# Side-chain choices for a minibinder against a RidA family protein

An arginine projects from a helix of the target, a RidA family protein from the Terrabacteria group, and meets two acidic side chains of an 84-residue minibinder. All structures here, and the direction of every shift in binding, come from computation and have not been checked by measurement.

Target sequence: MDRPLASPHDIRNPETLPRPSGFSHAVIAQVGRTVYLAGQTAQSADGTIVPGSMAEQFDVAAGNLVLALHAAGAQPQHLVSLQIFVTDIAEYQRLSKEIGVAYRRHFGHHYPAMALLEVSRLYDPAATVELMGIAVTA

Starting binder sequence: SLSREEYVELLKERAEEALEEGDFSELVESVKENASEEDADYVLLALAEGTGYSTSNALIDALKELAEHFGEEAEDMVNMMFIG

Structure prediction before any mutation:
């Protein structure tokens, strides 16, 4: 398994906050160009949502986010923040093993500043997860 | 011996008690002795569920210790459990 490159950004996790797991409390970006990434769902190229579990949709959505990163000349290690929106936190929790495998595949050991939030629905009712990020690259 | 369902309920009860006491050391030892890598996902979920997905350092440290014992996929799983 190829190990993703280390992030060029600085991570700050103060002892005055709980020790984080799977995210960073603060990310200090290197000087560079800021990339604002649109929210990505499990859309295929024809615009339809790939059917499947939330974990399968997470894998597709993460791949779409990486495609958007690449189009901007960035890589996953350049992410400074990542928001994860789901339609059902209980389902997310049950699938945390499979989602963890997908996260590792796309983002390696890079855990930017992150939030996980439940929403009542995403724009496409077939979507169960959406990823939105910000990156900074040279 | 306990069925998987009975073991899961026991783990939930013991995790709740360990959270109230602030000490997971005995539970961690028991899990290491009685569960293997193939049990990791439902064991880790049971501990998290039993505490109501508490974000206490004691629980998170216990889950990370168990995940290290079980392997890399378990470590990735625990990292995704407590985002934000």
């Amino acid at each position: 398994m190829d190990r993703p490159l280390a992030s060029p950004h600085d991570i700050r996790n103060p002892e005055t906050l709980p020790r984080p797991s799977g995210f960073s409390h603060a990310v200090i970006a290197q000087v560079g160009r800021t990339v604002y990434l649109a929210g990505q769902t499990a859309q295929s190229a024809d615009g339809t949502i790939v059917p499947g579990s939330m974990a399968e949709q997470f894998d597709v959505a993460a791949g779409n986010l990486v495609l958007a990163l690449h189009a901007a000349g960035a890589q996953p290690q350049h992410l400074v923040s990542l928001q994860i929106f789901v339609t059902d936190i209980a389902e997310y929790q049950r699938l945390s093993k499979e989602i963890g495998v997908a996260y590792r595949r796309h983002f390696g050991h890079h855990y930017p500043a992150m939030a996980l939030l439940e929403v009542s629905r995403l724009y496409d009712p077939a979507a169960t997860v959406e990823l939105m990020g910000i990156a900074v690259t040279a | 011996s306990l069925s998987r369902e009975e073991y899961v309920e026991l783990l939930k009860e013991r995790a709740e008690e360990a959270l109230e006491e602030g000490d997971f050391s005995e539970l961690v030892e028991s899990v290491k002795e009685n569960a293997s890598e193939e049990d990791a996902d439902y064991v880790l979920l049971a501990l998290a569920e039993g505490t109501g997905y508490s974000t206490s350092n004691a629980l998170i440290d216990a889950l990370k210790e168990l995940a290290e014992h079980f392997g890399e996929e378990a470590e990735d799983m625990v990292n995704m459990m407590f985002i934000g």

That arginine is target Arg104, and its partners are Glu72 and Asp76 in the binder's helix 5. This helix lies against the target's helical stretch from Tyr92 to Arg104 and reaches the target loop around Ser21. The binder's tail meets a target strand at Met114 to Leu116. Every change below is made in the binder and compared with the baseline, the best design so far.

## Design 1

Problem: What does p.Met77Gln, in helix 5, do to predicted binding?

Solution: It is expected to help and becomes part of the baseline. Like methionine, glutamine rests against target Ser96 and Lys97, but it also hydrogen-bonds to Ser96. An amide of similar length probably suits this polar spot better.

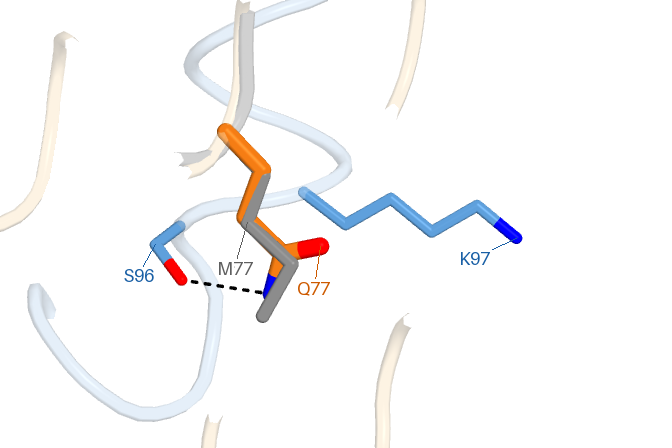
The p.Met77Gln change, with the old side chain gray, the new one orange, and target Ser96 and Lys97 blue. Each close-up shows one of several predicted models, with close polar atoms joined by dashes; the description keeps to bonds found in a majority of the models.

## Design 2

Problem: How does p.Asn79Ala, further along helix 5, fare?

Solution: Predicted affinity is lower, so Asn79 stays. The asparagine hydrogen-bonds to target Ser21, Tyr111 and the Gly22 backbone. Alanine touches Tyr111 and bonds to Gly22 through its own backbone, but has no polar side chain. That loss seems to outweigh new contacts made by binder Asn57 and Met80.

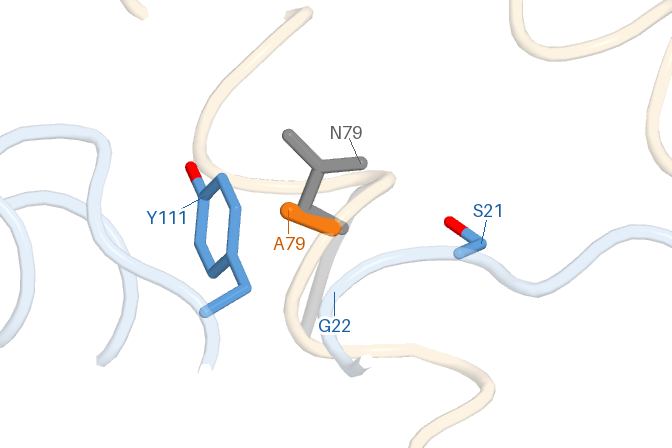
The p.Asn79Ala change beside target Ser21, Gly22 and Tyr111.

## Design 3

Problem: What happens when p.Asp76Trp puts a large aromatic group on helix 5?

Solution: The change is computed to be strongly unfavorable and is dropped. Tryptophan keeps contact with target Gly100 and Arg104 and adds Val101, but cannot replace the aspartate's salt bridge to Arg104. Binder Glu72 loses its bridge too. Extra packing apparently cannot repay the lost charge pairing.

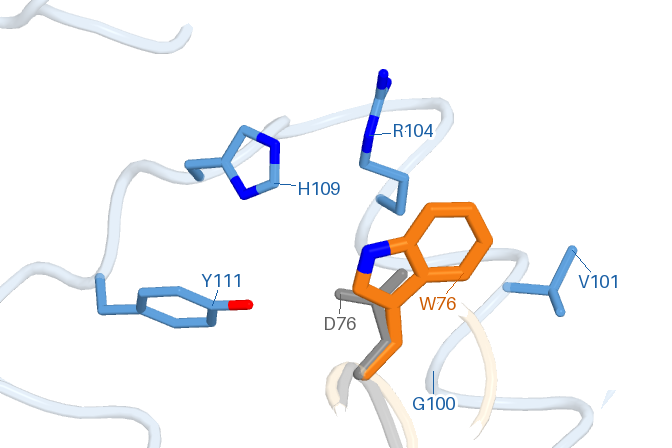
The p.Asp76Trp change with target Gly100, Val101, Arg104, His109 and Tyr111.

## Design 4

Problem: What follows from combining p.Asp76Ser and p.Met81Gln in helix 5?

Solution: The pair underperforms badly in silico and is discarded. The binder cannot be placed reliably, so its new contacts are unknown. Serine lacks the charge that paired with target Arg104, while binder Met81 only grazed target Ser96. The missing acid is a plausible cause, but neither change is tested alone.

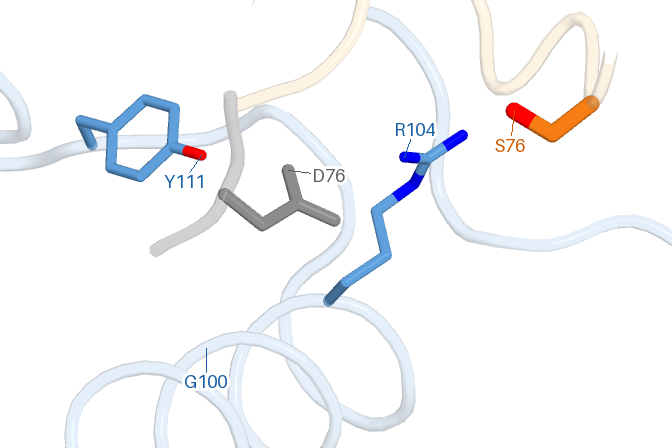
The p.Asp76Ser change, overlaid on the baseline pose, near target Gly100, Arg104 and Tyr111.

## Design 5

Problem: Does p.Leu45Gln, in helix 3, alter the prediction?

Solution: It is predicted to be neutral, and the baseline stands. Leucine only brushes target Gln93, Arg94 and Ser96, whereas glutamine lies against Arg94 and hydrogen-bonds to its backbone. The new bond may merely replace one with water.

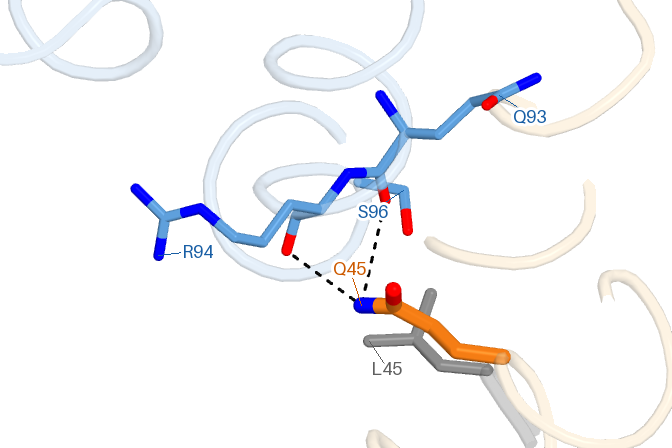
The p.Leu45Gln change near target Gln93, Arg94 and Ser96.

## Design 6

Problem: How do p.Gly71Asp, in the loop before helix 5, and p.Met80Tyr, within that helix, perform together?

Solution: They are expected to hurt greatly, and neither is kept. No trustworthy bound arrangement emerges. In the baseline, binder Met80 nestles against target Ile99 and Tyr103, where a rigid ring may not fit. Binder Gly71 has no lasting target contact, but replacing it could strain the loop, so either change may be responsible.

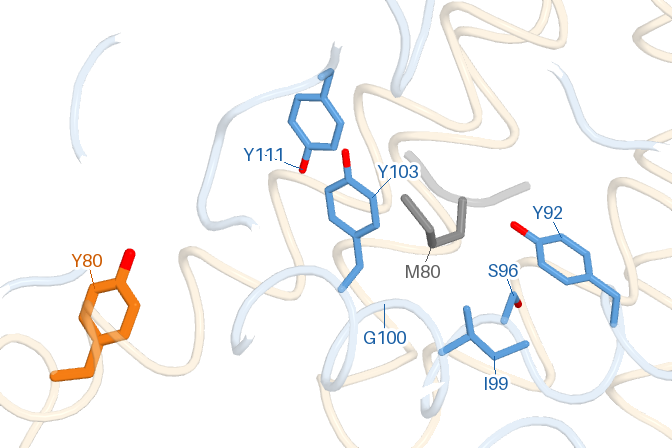
The p.Met80Tyr change, overlaid on the baseline pose, among target residues including Tyr92, Ile99 and Tyr103.

## Design 7

Problem: What is the effect of p.Leu45Lys in helix 3 with p.Gly84Asn at the C terminus?

Solution: Predicted affinity is higher, and both enter the baseline. Binder Lys45 lies along target Arg94 and hydrogen-bonds to its backbone. Where glycine made only glancing contacts, binder Asn84 leans on target Phe23 and shares a main-chain hydrogen bond with target Leu116. Both positions gain contacts, so this design alone cannot divide the credit.

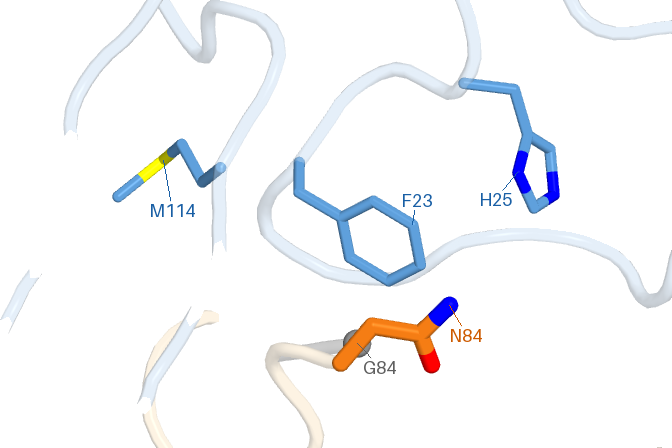
The p.Gly84Asn change with target Phe23, His25 and Met114.

## Design 8

Problem: What comes of two loop changes, p.Tyr53Ile and p.Ile83Phe?

Solution: The combination is predicted to be highly deleterious and is set aside. Binder position 53 touches target Gln93 with either side chain. In the tail, however, phenylalanine loses the isoleucine's hold on target Met114, Ala115 and Leu116. This suggests that the ring fits the strand poorly, although losing the tyrosine may also matter.

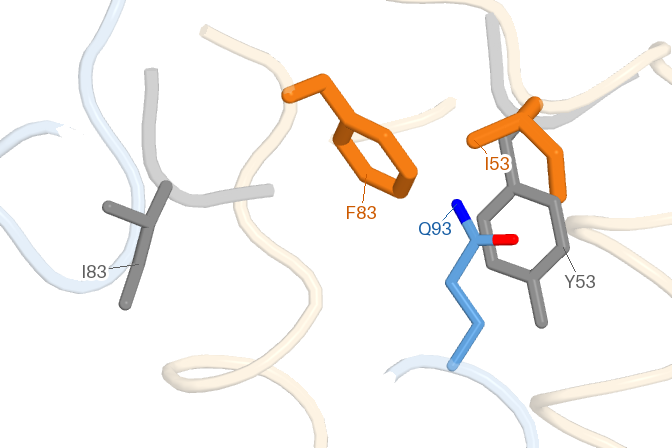
The p.Ile83Phe and p.Tyr53Ile changes, with the old binder overlaid on the new pose and target Gln93 drawn.

## Design 9

Problem: How does the binder respond to p.Glu16Arg in helix 1 and p.Thr55Arg in a loop?

Solution: It outperforms the baseline in silico, and both arginines are carried forward. Binder position 16 has no stable target contact before or after, and Arg55 only skims target Pro18. Elsewhere, binder Met80 gains contact with target Gly100. These small differences do not clearly explain the result.

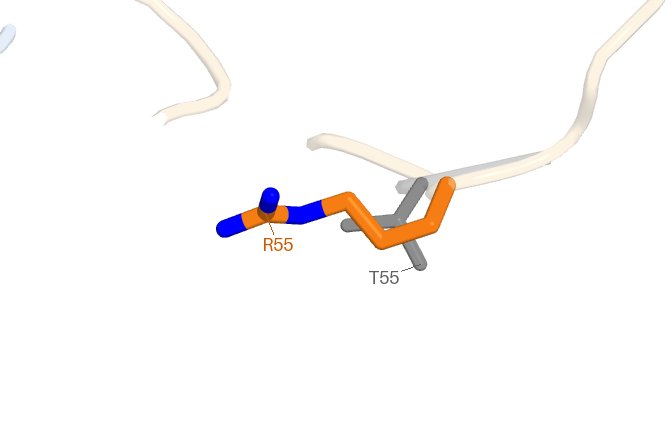
The p.Thr55Arg change, with no target residue near enough to draw.

## Design 10

Problem: What does p.Phe82Gln do in the binder's tail?

Solution: It is computed to be unfavorable, so Phe82 remains. Phenylalanine lightly touches target Ser21 and Phe23, while glutamine sits against Ser21 and hydrogen-bonds to it. The contacts do not account for the decline, though the ring may help shape the tail.

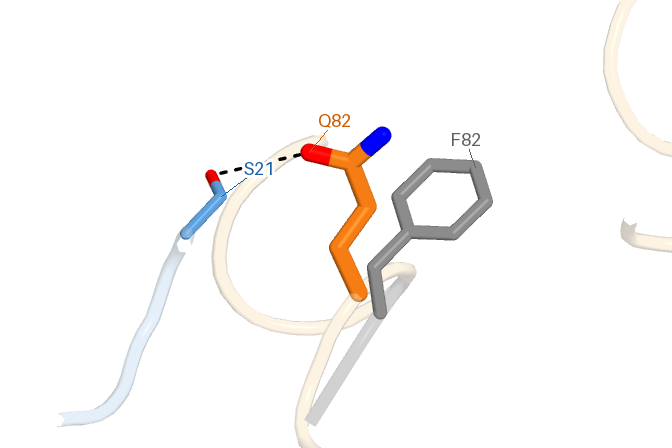
The p.Phe82Gln change beside target Ser21.

## Design 11

Problem: Where do p.Asp61Gln in helix 4 and p.Asn79Leu in helix 5 take predicted affinity?

Solution: It is lower, and the baseline is unchanged. The salt bridge from binder Asp61 to target Arg19 fades to a faint contact, and binder Asn57 also lets go of Arg19. Leucine covers target Ser21, Gly22 and Tyr111 without the asparagine's hydrogen bonds. Both changes remove polar interactions, and both may contribute.

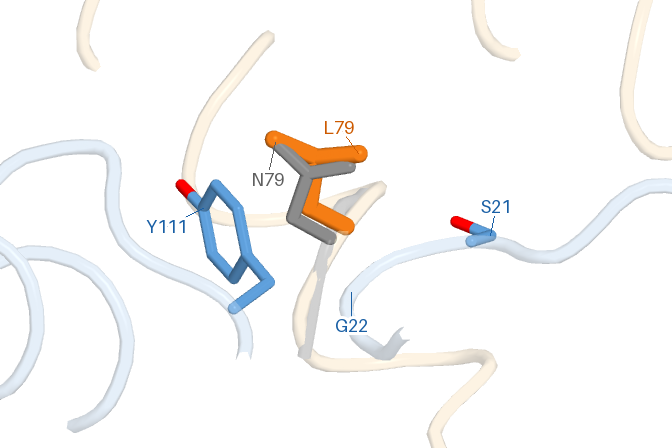
The p.Asn79Leu change with target Ser21, Gly22 and Tyr111.

## Design 12

Problem: How does p.Gln77Ile in helix 5 fare alongside p.Asn84Tyr at the chain's end?

Solution: Predicted affinity is much lower, and neither is adopted. Isoleucine retains contact with target Lys97 but gives up the hydrogen bond to Ser96. Tyrosine rests on target Phe23 and His25, without the main-chain bond to Leu116. New polar contacts from binder Lys64 and Glu73 apparently fail to compensate.

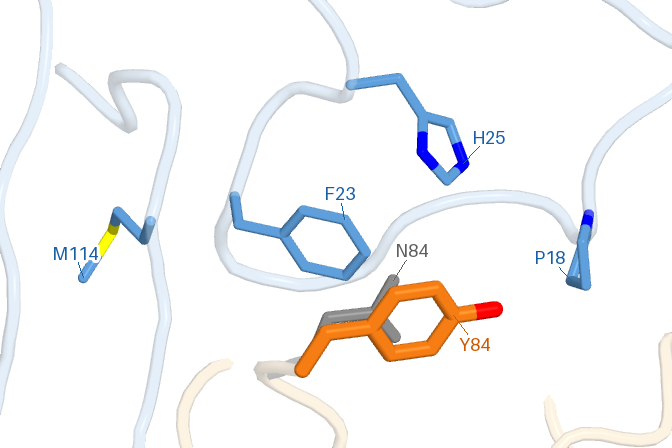
The p.Asn84Tyr change near target Pro18, Phe23, His25 and Met114.

## Design 13

Problem: What happens when p.Asn84Gly restores the original last residue?

Solution: The reversal is predicted to be neutral, and the baseline keeps Asn84. Glycine loses the bond to target Leu116 and only grazes Phe23, Met114 and Ala115, so the asparagine's contacts seem dispensable. By inference, binder Lys45 mattered more in design 7. Yet glutamine there made the same contacts with no predicted gain, so those contacts alone cannot explain it.

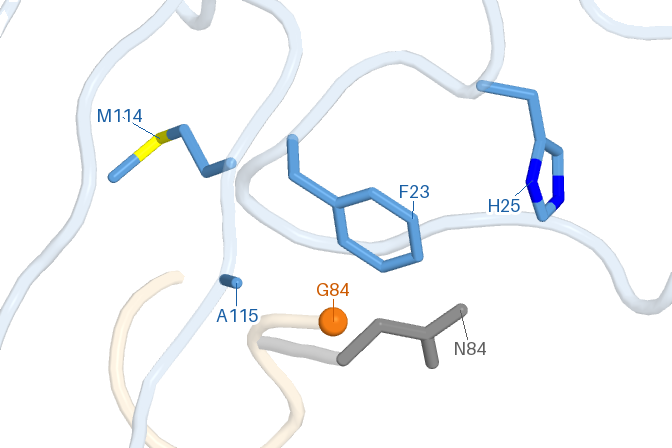
The p.Asn84Gly change with target Phe23, His25, Met114 and Ala115.

## Design 14

Problem: What results from p.Glu73Asp and p.Gln77Arg, both in helix 5?

Solution: The pair is expected to hurt severely and is rejected. Arginine loses the bond to target Ser96 and sits against Lys97, a like charge. The shorter acid shifts its light contacts from target Lys97 and Val101 to Arg104 and His109, while binder Glu72 loses its salt bridge. Contacts with target Arg19 and Ser21 also shift or vanish, so the cost may be spread across the interface.

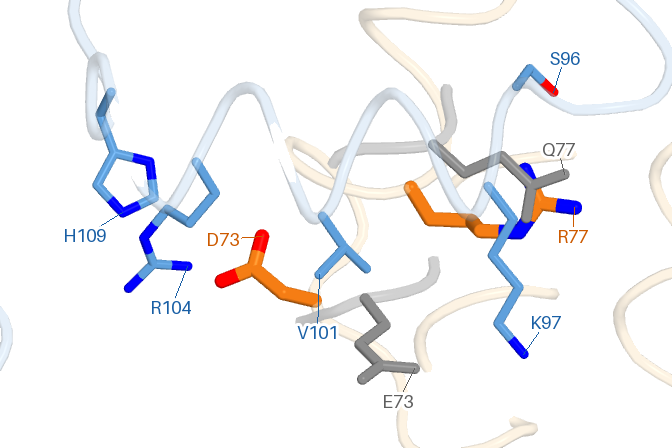
The p.Gln77Arg and p.Glu73Asp changes with target Ser96, Lys97, Val101, Arg104 and His109.

## Design 15

Problem: How do the helix 5 changes p.Asp76Tyr and p.Asn79Glu compare with the baseline?

Solution: They underperform in silico and are not retained. Tyrosine reaches target Gly108 and hydrogen-bonds to His109, but forfeits the salt bridge to Arg104. Glutamate preserves bonds to target Ser21 and Gly22 but loses the one to Tyr111. Either loss could outweigh the added contacts.

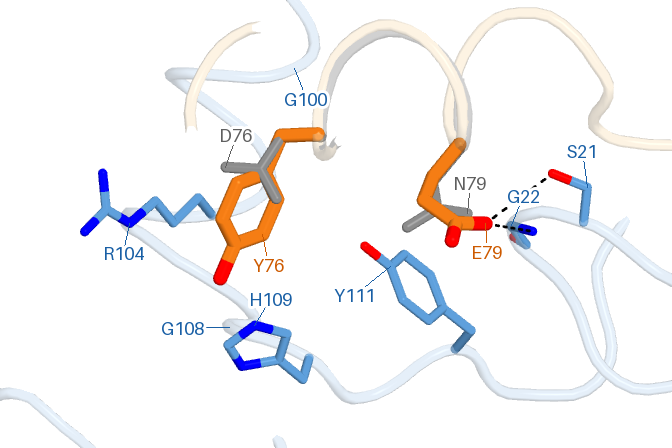
The p.Asp76Tyr and p.Asn79Glu changes among target residues including Ser21, Arg104, His109 and Tyr111.

## Design 16

Problem: What is the consequence of p.Met80Arg in helix 5?

Solution: It is predicted to be deleterious, so Met80 stays. Arginine still contacts target Ile99, Gly100 and Tyr103, and hydrogen-bonds to the Gly22 backbone, but the binder's backbone bond to target Tyr92 disappears. Placing a charge in this largely nonpolar patch probably costs more than the new bond returns.

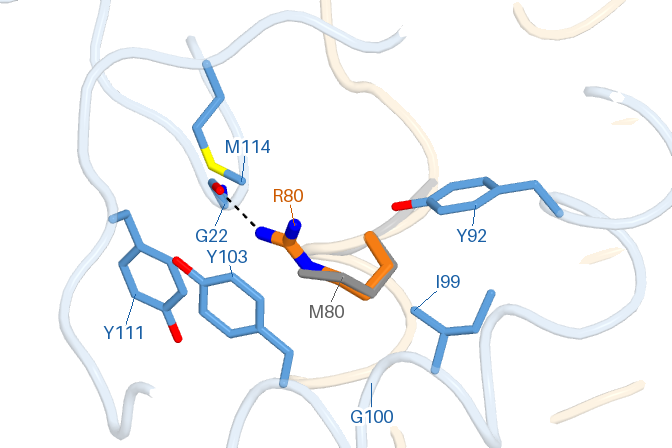
The p.Met80Arg change among target residues including Gly22, Tyr92, Ile99 and Tyr103.

## What this target wants from a binder

Design 9 is the best overall, with predicted affinity far higher than the start. It carries p.Glu16Arg, p.Leu45Lys, p.Thr55Arg, p.Met77Gln and p.Gly84Asn.

Final binder sequence: SLSREEYVELLKERAREALEEGDFSELVESVKENASEEDADYVLKALAEGTGYSRSNALIDALKELAEHFGEEAEDQVNMMFIN

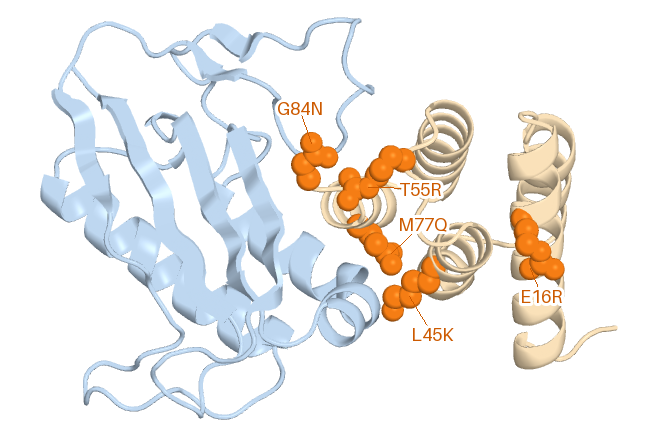
The final complex, with the target pale blue, the binder pale orange, and side chains that differ from the start as orange spheres.

The predictions favor an interface carried by binder helix 5. It offers acids at 72 and 76 to target Arg104, glutamine at 77 to target Ser96, and asparagine at 79 to target Ser21, Gly22 and Tyr111. A flexible, nonpolar methionine at 80 suits target Ile99 and Tyr103.

Paired changes give less certain support to binder Ile83 against the target strand, binder Asp61 opposite target Arg19, and the binder's Lys45, Arg16 and Arg55. Binder position 84 accepts asparagine or glycine.

The predictions argue against removing the acid at binder position 76, replacing the amides at 77 and 79, putting arginine at 80, or swapping Phe82 for glutamine. Aromatic rings at 80 and 83 are also suspect. They favor keeping well-matched polar partners over trading them for extra bulk.